Side-chain edits in a nanobody against ModE

The target was the DNA-binding domain of ModE from Pseudomonadota: MKTSARNQLSGKVSAVHKGAVNDEIELEIASGVRIVATITAESTKRLGLAVGKEAVALIKASSVIVGVPDPDILLSARNQLAGTVSGIRIGAVNAEVSIGLAQGGEIVAIITNDSVTSLGLVQGGAAVAIFKASSVLLAARA

The starting nanobody was: QVQLQESGGGLVQAGGSLRLSCAASGYLDDKAIMAWYRQAPGKEREFVAAITYAGRTNYADSVKGRFTISRDNAKNTVYLQMNSLKPEDTAVYYCAAYDLIDSEIYLYWGQGTQVTVSS

Here is the predicted structure of the unmutated complex.
Amino acid sequence: MKTSARNQLSGKVSAVHKGAVNDEIELEIASGVRIVATITAESTKRLGLAVGKEAVALIKASSVIVGVPDPDILLSARNQLAGTVSGIRIGAVNAEVSIGLAQGGEIVAIITNDSVTSLGLVQGGAAVAIFKASSVLLAARA
Amino acid sequence: QVQLQESGGGLVQAGGSLRLSCAASGYLDDKAIMAWYRQAPGKEREFVAAITYAGRTNYADSVKGRFTISRDNAKNTVYLQMNSLKPEDTAVYYCAAYDLIDSEIYLYWGQGTQVTVSS
């Protein structure tokens, strides 16, 4: 699949949780790595999403917040994927930060160069990729 | 233009301690990150520790609890206190600075200082 989303993560649906308004879909990308998406019940039906179905999570790099681990802070975002900085590509005012996940896989974020320095993000350092379940698009074969 | 000078390397027995220093000459922006990397023979340079101007630290898992990074902003100097040293810590240790100038990040490296840990 070709899109402008920098994060295209293939996996299998591990859970479907029906809600009052929307469904929550858990997608297992790698052993122990799951991404949560919140989509309409109509989308769940149209894509045929059920446990075992193959799907791709699409996340724009600009929708990913980068943090550093802090055990004393709780966040409302359903996706908080801890890893290490596997690459930093520095642009004029923005940087692409790649965060390698412990069990495999990578999340790319686009943040300002100022944020890179203020967060202390360097190659090999710890980082957390943070994004809302509502910012995850799911794609599946018809 | 920033130049980084490491010092404090040497030979130490396993279980021992060393303190590395890195002095920056020239002006570093007060948003600059200072960091230590190391390179053992035949291996790629690897991250050890980093510290922001405000004192936020980040450590490689292999050194957590044994190494402490600190900085003296008045002296433009970063330190690496290395305790409980192991033969696996043997490497050339490099000081690095990620400097922010006009919204761009510039990376500077020191020349390196040898640390050798004998059993």

The site comprised a helical stretch of the target from N113 to L119, the loop and strand running on to A126, and the neighbouring segment from I88 to A92, with V68 nearby. Numbering is sequential along each chain and follows no antibody scheme. All structures and outcomes here were computed rather than measured. Each candidate was made from, and compared with, the best design so far, called the template.

The K31Y mutant looked like a large step backward in predicted binding. In the binder's CDR1, K31 had formed a salt bridge with target D114, whereas the tyrosine variant could not be placed reliably. Losing the positive charge or adding a bulky ring may have been responsible.

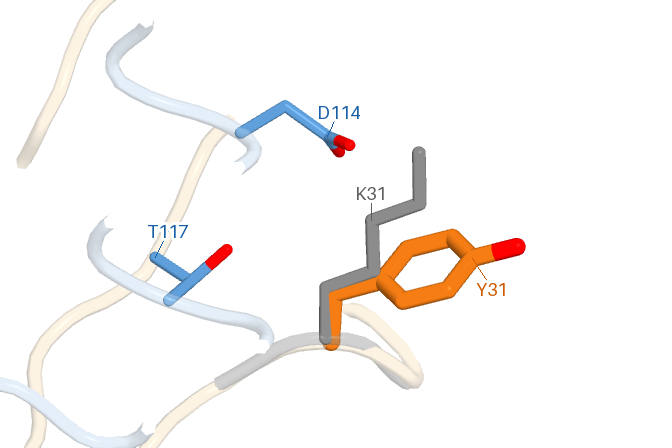
K31Y laid onto the template's pose, with the old side chain gray, the new one orange, and target D114 and T117 blue. The close-ups each come from a single predicted structure, whose polar contacts are dashed; the discussion ignores those that don't recur across predictions.

The predicted effect of S103R on binding was about neutral. This CDR3 residue hydrogen-bonded to target N113 through its own backbone, which arginine did too, probably explaining the tolerance. Binder R56 lost its contact with target V68, and the template stayed as it was.

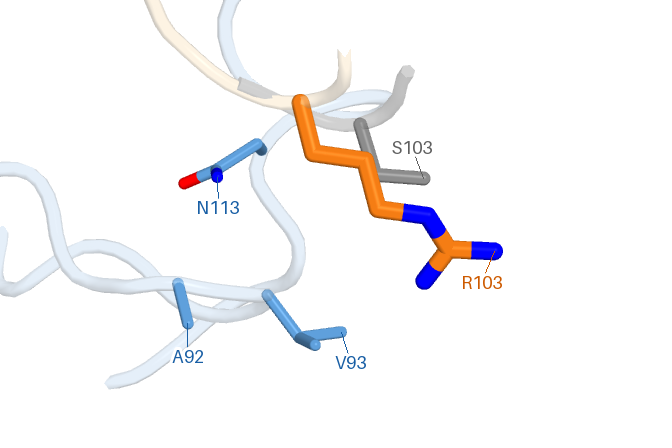
S103R with target A92, V93 and N113.

With E104Y, recognition of the target was predicted to deteriorate sharply. E104 in CDR3 had rested against target A92, and the variant had no dependable pose. That modest contact did not explain so large a loss.

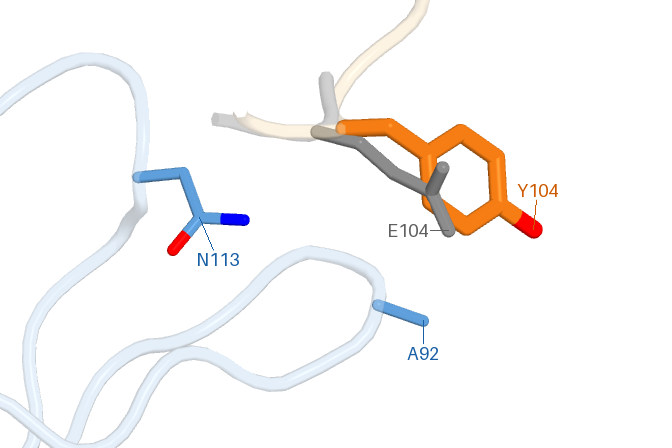
E104Y laid onto the template's pose, with target A92 and N113.

The A50W mutant looked like a major setback for modelled binding. The methyl group of A50 in CDR2 had sat against target V122, and with tryptophan the complex became uncertain. There was probably too little room for a double ring.

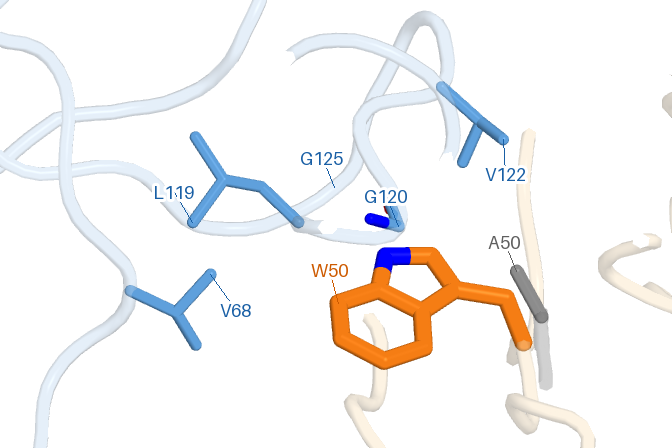
A50W with target V68, L119, G120, V122 and G125.

The computed effect of N58V on binding was a large reduction. N58 in CDR2 had lain against target G125 and A126 and hydrogen-bonded to the A126 backbone. No trustworthy pose emerged with valine, whose branched, nonpolar side chain likely suited this exposed backbone poorly.

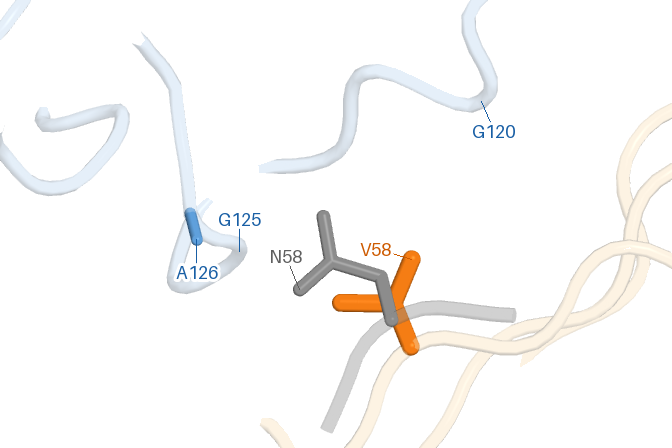
N58V with target G120, G125 and A126.

With Y98E, recognition was expected to become far worse. Y98 in CDR3 had leaned on target V122, but the glutamate variant could not be positioned with confidence. A charge beside that hydrophobic side chain was plausibly costly.

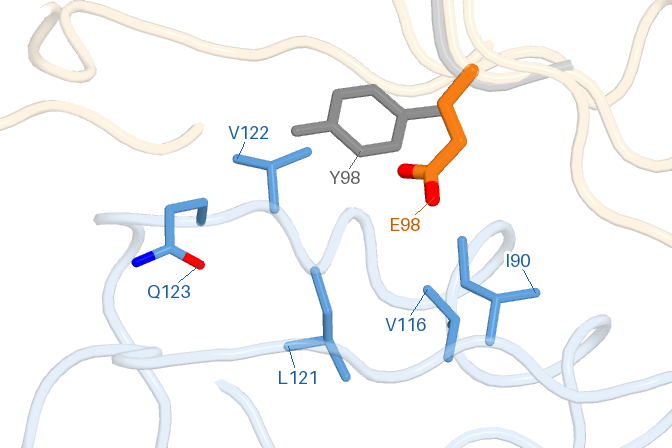
Y98E laid onto the template's pose, with target L121, V122 and Q123.

The I33A mutant looked like a step backward in predicted binding. I33 in CDR1 had touched target T117, G120 and V122, and alanine left the pose in doubt. A methyl group was presumably too short to cover that patch.

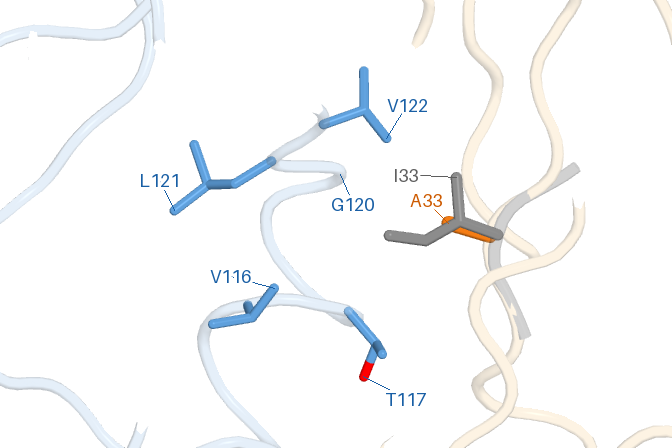
I33A with target T117, G120 and V122.

Judged against the template, still the starting design, L100I improved predicted binding and was carried forward. L100 in CDR3 had contacted target N113, D114 and T117, while isoleucine met I90, V116 and T117. Branching closer to the backbone may have steered it toward this more hydrophobic surface.

Other contacts shifted too. Binder S103 traded its hydrogen bond with target N113 for bonds to the backbone of G91 and A92, and binder K31 gained contact with target T117. Binder A50 and R56 parted from target V122 and V68, respectively.

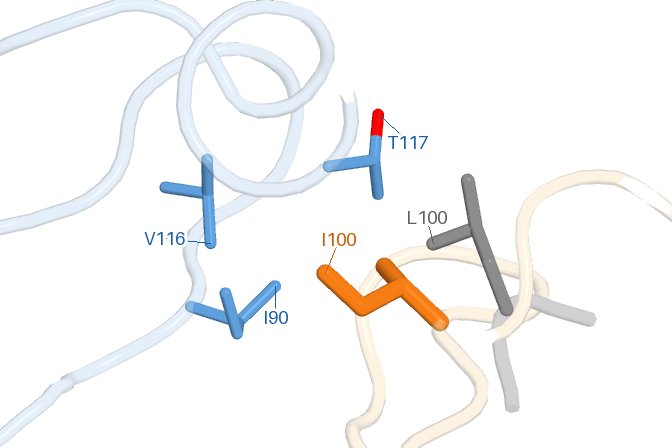
L100I with target I90, V116 and T117, the old binder laid onto the new pose.

With I105L, recognition was predicted to improve, and the edit joined L100I in the template. This CDR3 position rested on target I90 both before and after, while binder Y98 gained a hydrogen bond to the backbone of target Q123. Leucine's different shape may have let the loop settle more favorably.

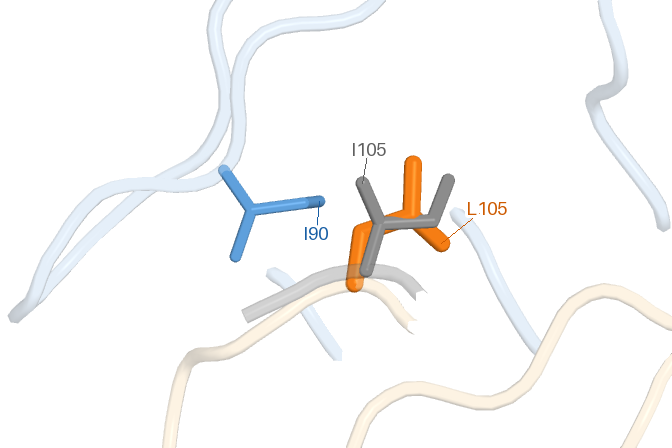
I105L with target I90.

On this updated template, the Y98E mutant looked like a large step backward in modelled binding. Binder Y98 had both touched target V122 and bonded to the Q123 backbone, and glutamate again gave no reliable pose. The repeat suggested that this loop accepted a negative charge poorly.

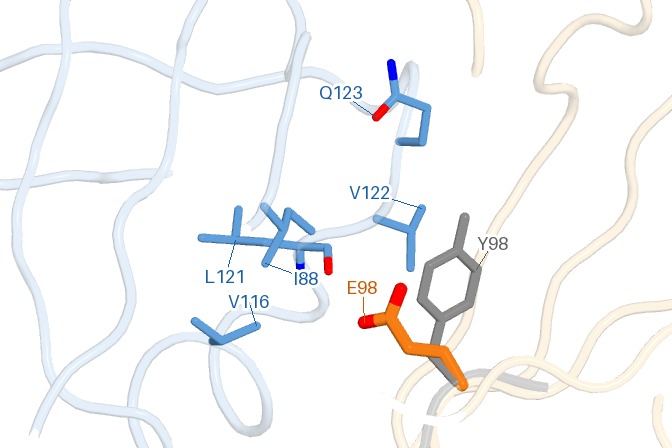
Y98E laid onto the template's pose, with target I88, L121, V122 and Q123.

The effect of E104V on computed binding was a steep reduction. Binder E104 had only grazed target I90, valine made no consistent contact, and binder Y98 lost its bond to target Q123. Direct contacts explained little, but since tyrosine also fared badly, glutamate may have supported the loop's shape or charge balance.

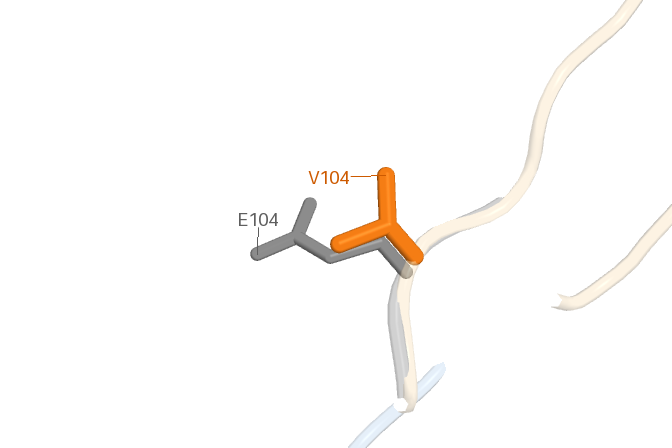
E104V, with no target residue near enough to be drawn.

With S103Y, recognition was expected to deteriorate greatly. Binder S103 had touched target A92 and hydrogen-bonded to its backbone, whereas tyrosine kept the contact without the bond. Either the lost bond or the ring's bulk could have mattered.

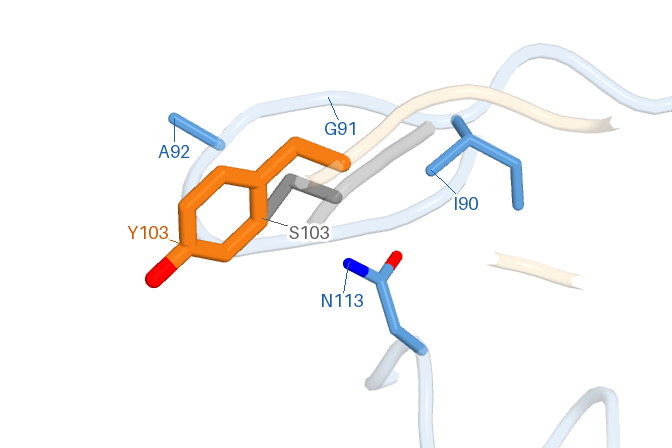
S103Y with target I90, G91, A92 and N113.

Made on the current template, the N58V mutant looked far worse in predicted binding. The binder's asparagine had contacted target G125 and A126 and bonded to the latter's backbone, but valine merely brushed L119, G120 and A126. Binder I33 gained contact with target T117, apparently too little to compensate.

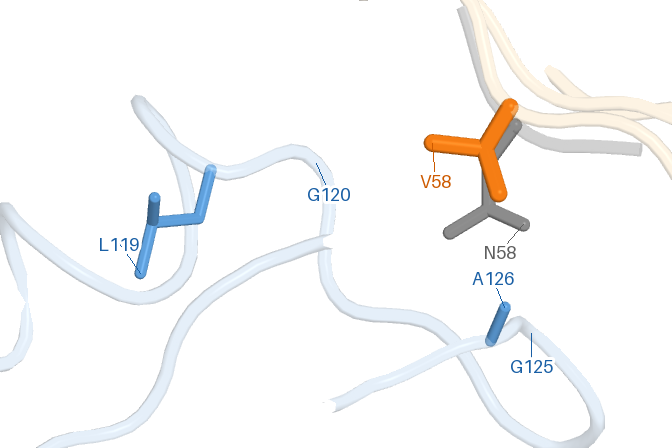
N58V with target L119, G120, G125 and A126.

The modelled effect of S103W on binding was a large reduction. Tryptophan kept serine's contact and hydrogen bond with target A92 and also reached G91, though binder Y98 lost its bond to target Q123. A missing A92 bond therefore could not explain both aromatic results. Rigid rings may have disturbed CDR3 in a way that flexible arginine had not, although arginine was tried on an earlier template.

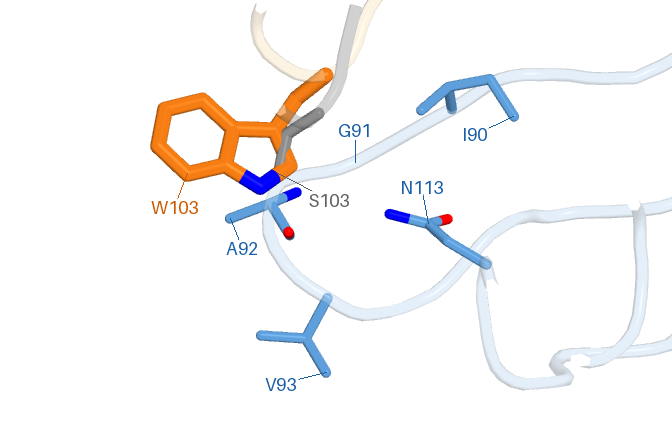
S103W with target G91, A92, V93 and N113.

With K31E, recognition was predicted to fall off sharply. Binder K31 had paired with target D114 and touched T117, and the variant had no credible placement. Glutamate probably repelled D114 and, like tyrosine, removed a positive charge from its vicinity.

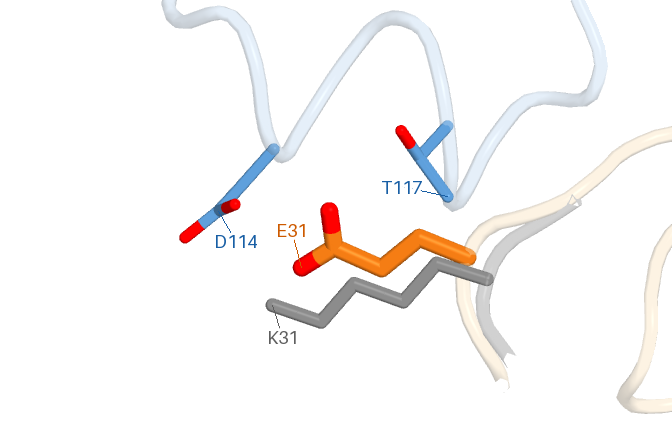
K31E laid onto the template's pose, with target D114 and T117.

The Y98Q mutant looked like an improvement in predicted binding and became the template. Glutamine kept the contact with target V122 and hydrogen-bonded to the backbone of L121 instead of Q123. Its amide is neutral and can donate hydrogen bonds, which may explain why it fared so differently from the similarly sized glutamate. Binder I100 gained contact with target N113, while binder K31 lost its salt bridge to D114, so that pairing was apparently not essential.

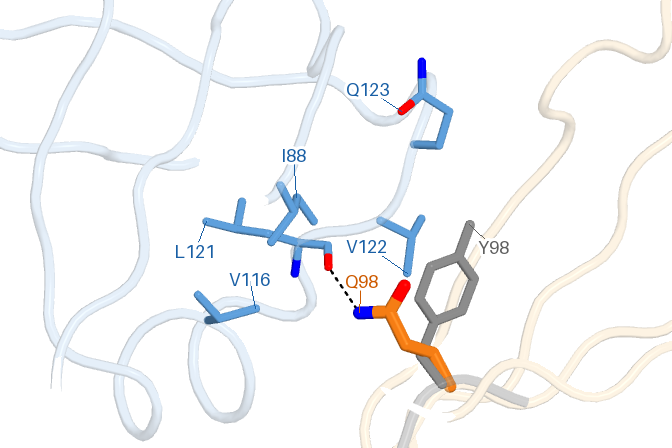
Y98Q with target I88, V116, L121, V122 and Q123.

The best design overall carried Y98Q/L100I/I105L. It was predicted to bind far better than the start, and its interface was modelled with confidence.

Its sequence was: QVQLQESGGGLVQAGGSLRLSCAASGYLDDKAIMAWYRQAPGKEREFVAAITYAGRTNYADSVKGRFTISRDNAKNTVYLQMNSLKPEDTAVYYCAAQDIIDSELYLYWGQGTQVTVSS

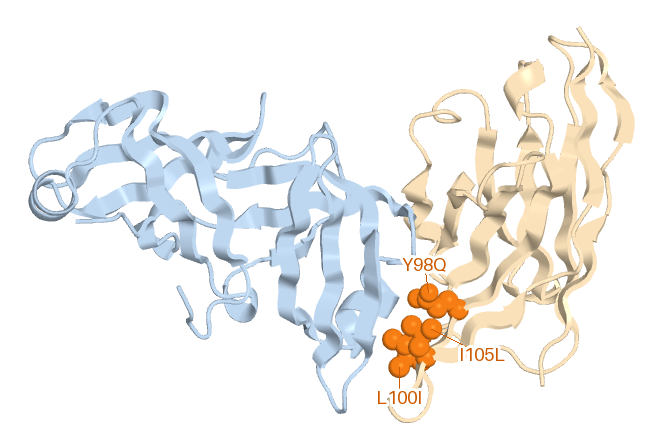
The whole final complex, with the target pale blue, the binder pale orange and the Y98Q/L100I/I105L side chains as orange spheres.

Against this target, the predictions favored aliphatic side chains on the hydrophobic surface and neutral polar ones along exposed backbone. Binder I100 and L105 together covered target I88, I90 and V116, while binder I33 and the unedited framework residue F47 met target V122. Binder N58, Q98 and S103 bonded to the backbone of target A126, L121 and A92, respectively, and framework Y37, also unedited, bonded to that of target Q123.

The predictions also favored keeping the binder's lysine at 31 and glutamate at 104, though the final contacts did not fully explain either, and a small residue at 50. They argued against negative charge at 31 or 98, aromatic rings at 31, 50, 103 or 104, valine at 58 or 104, and shortening the side chain at 33.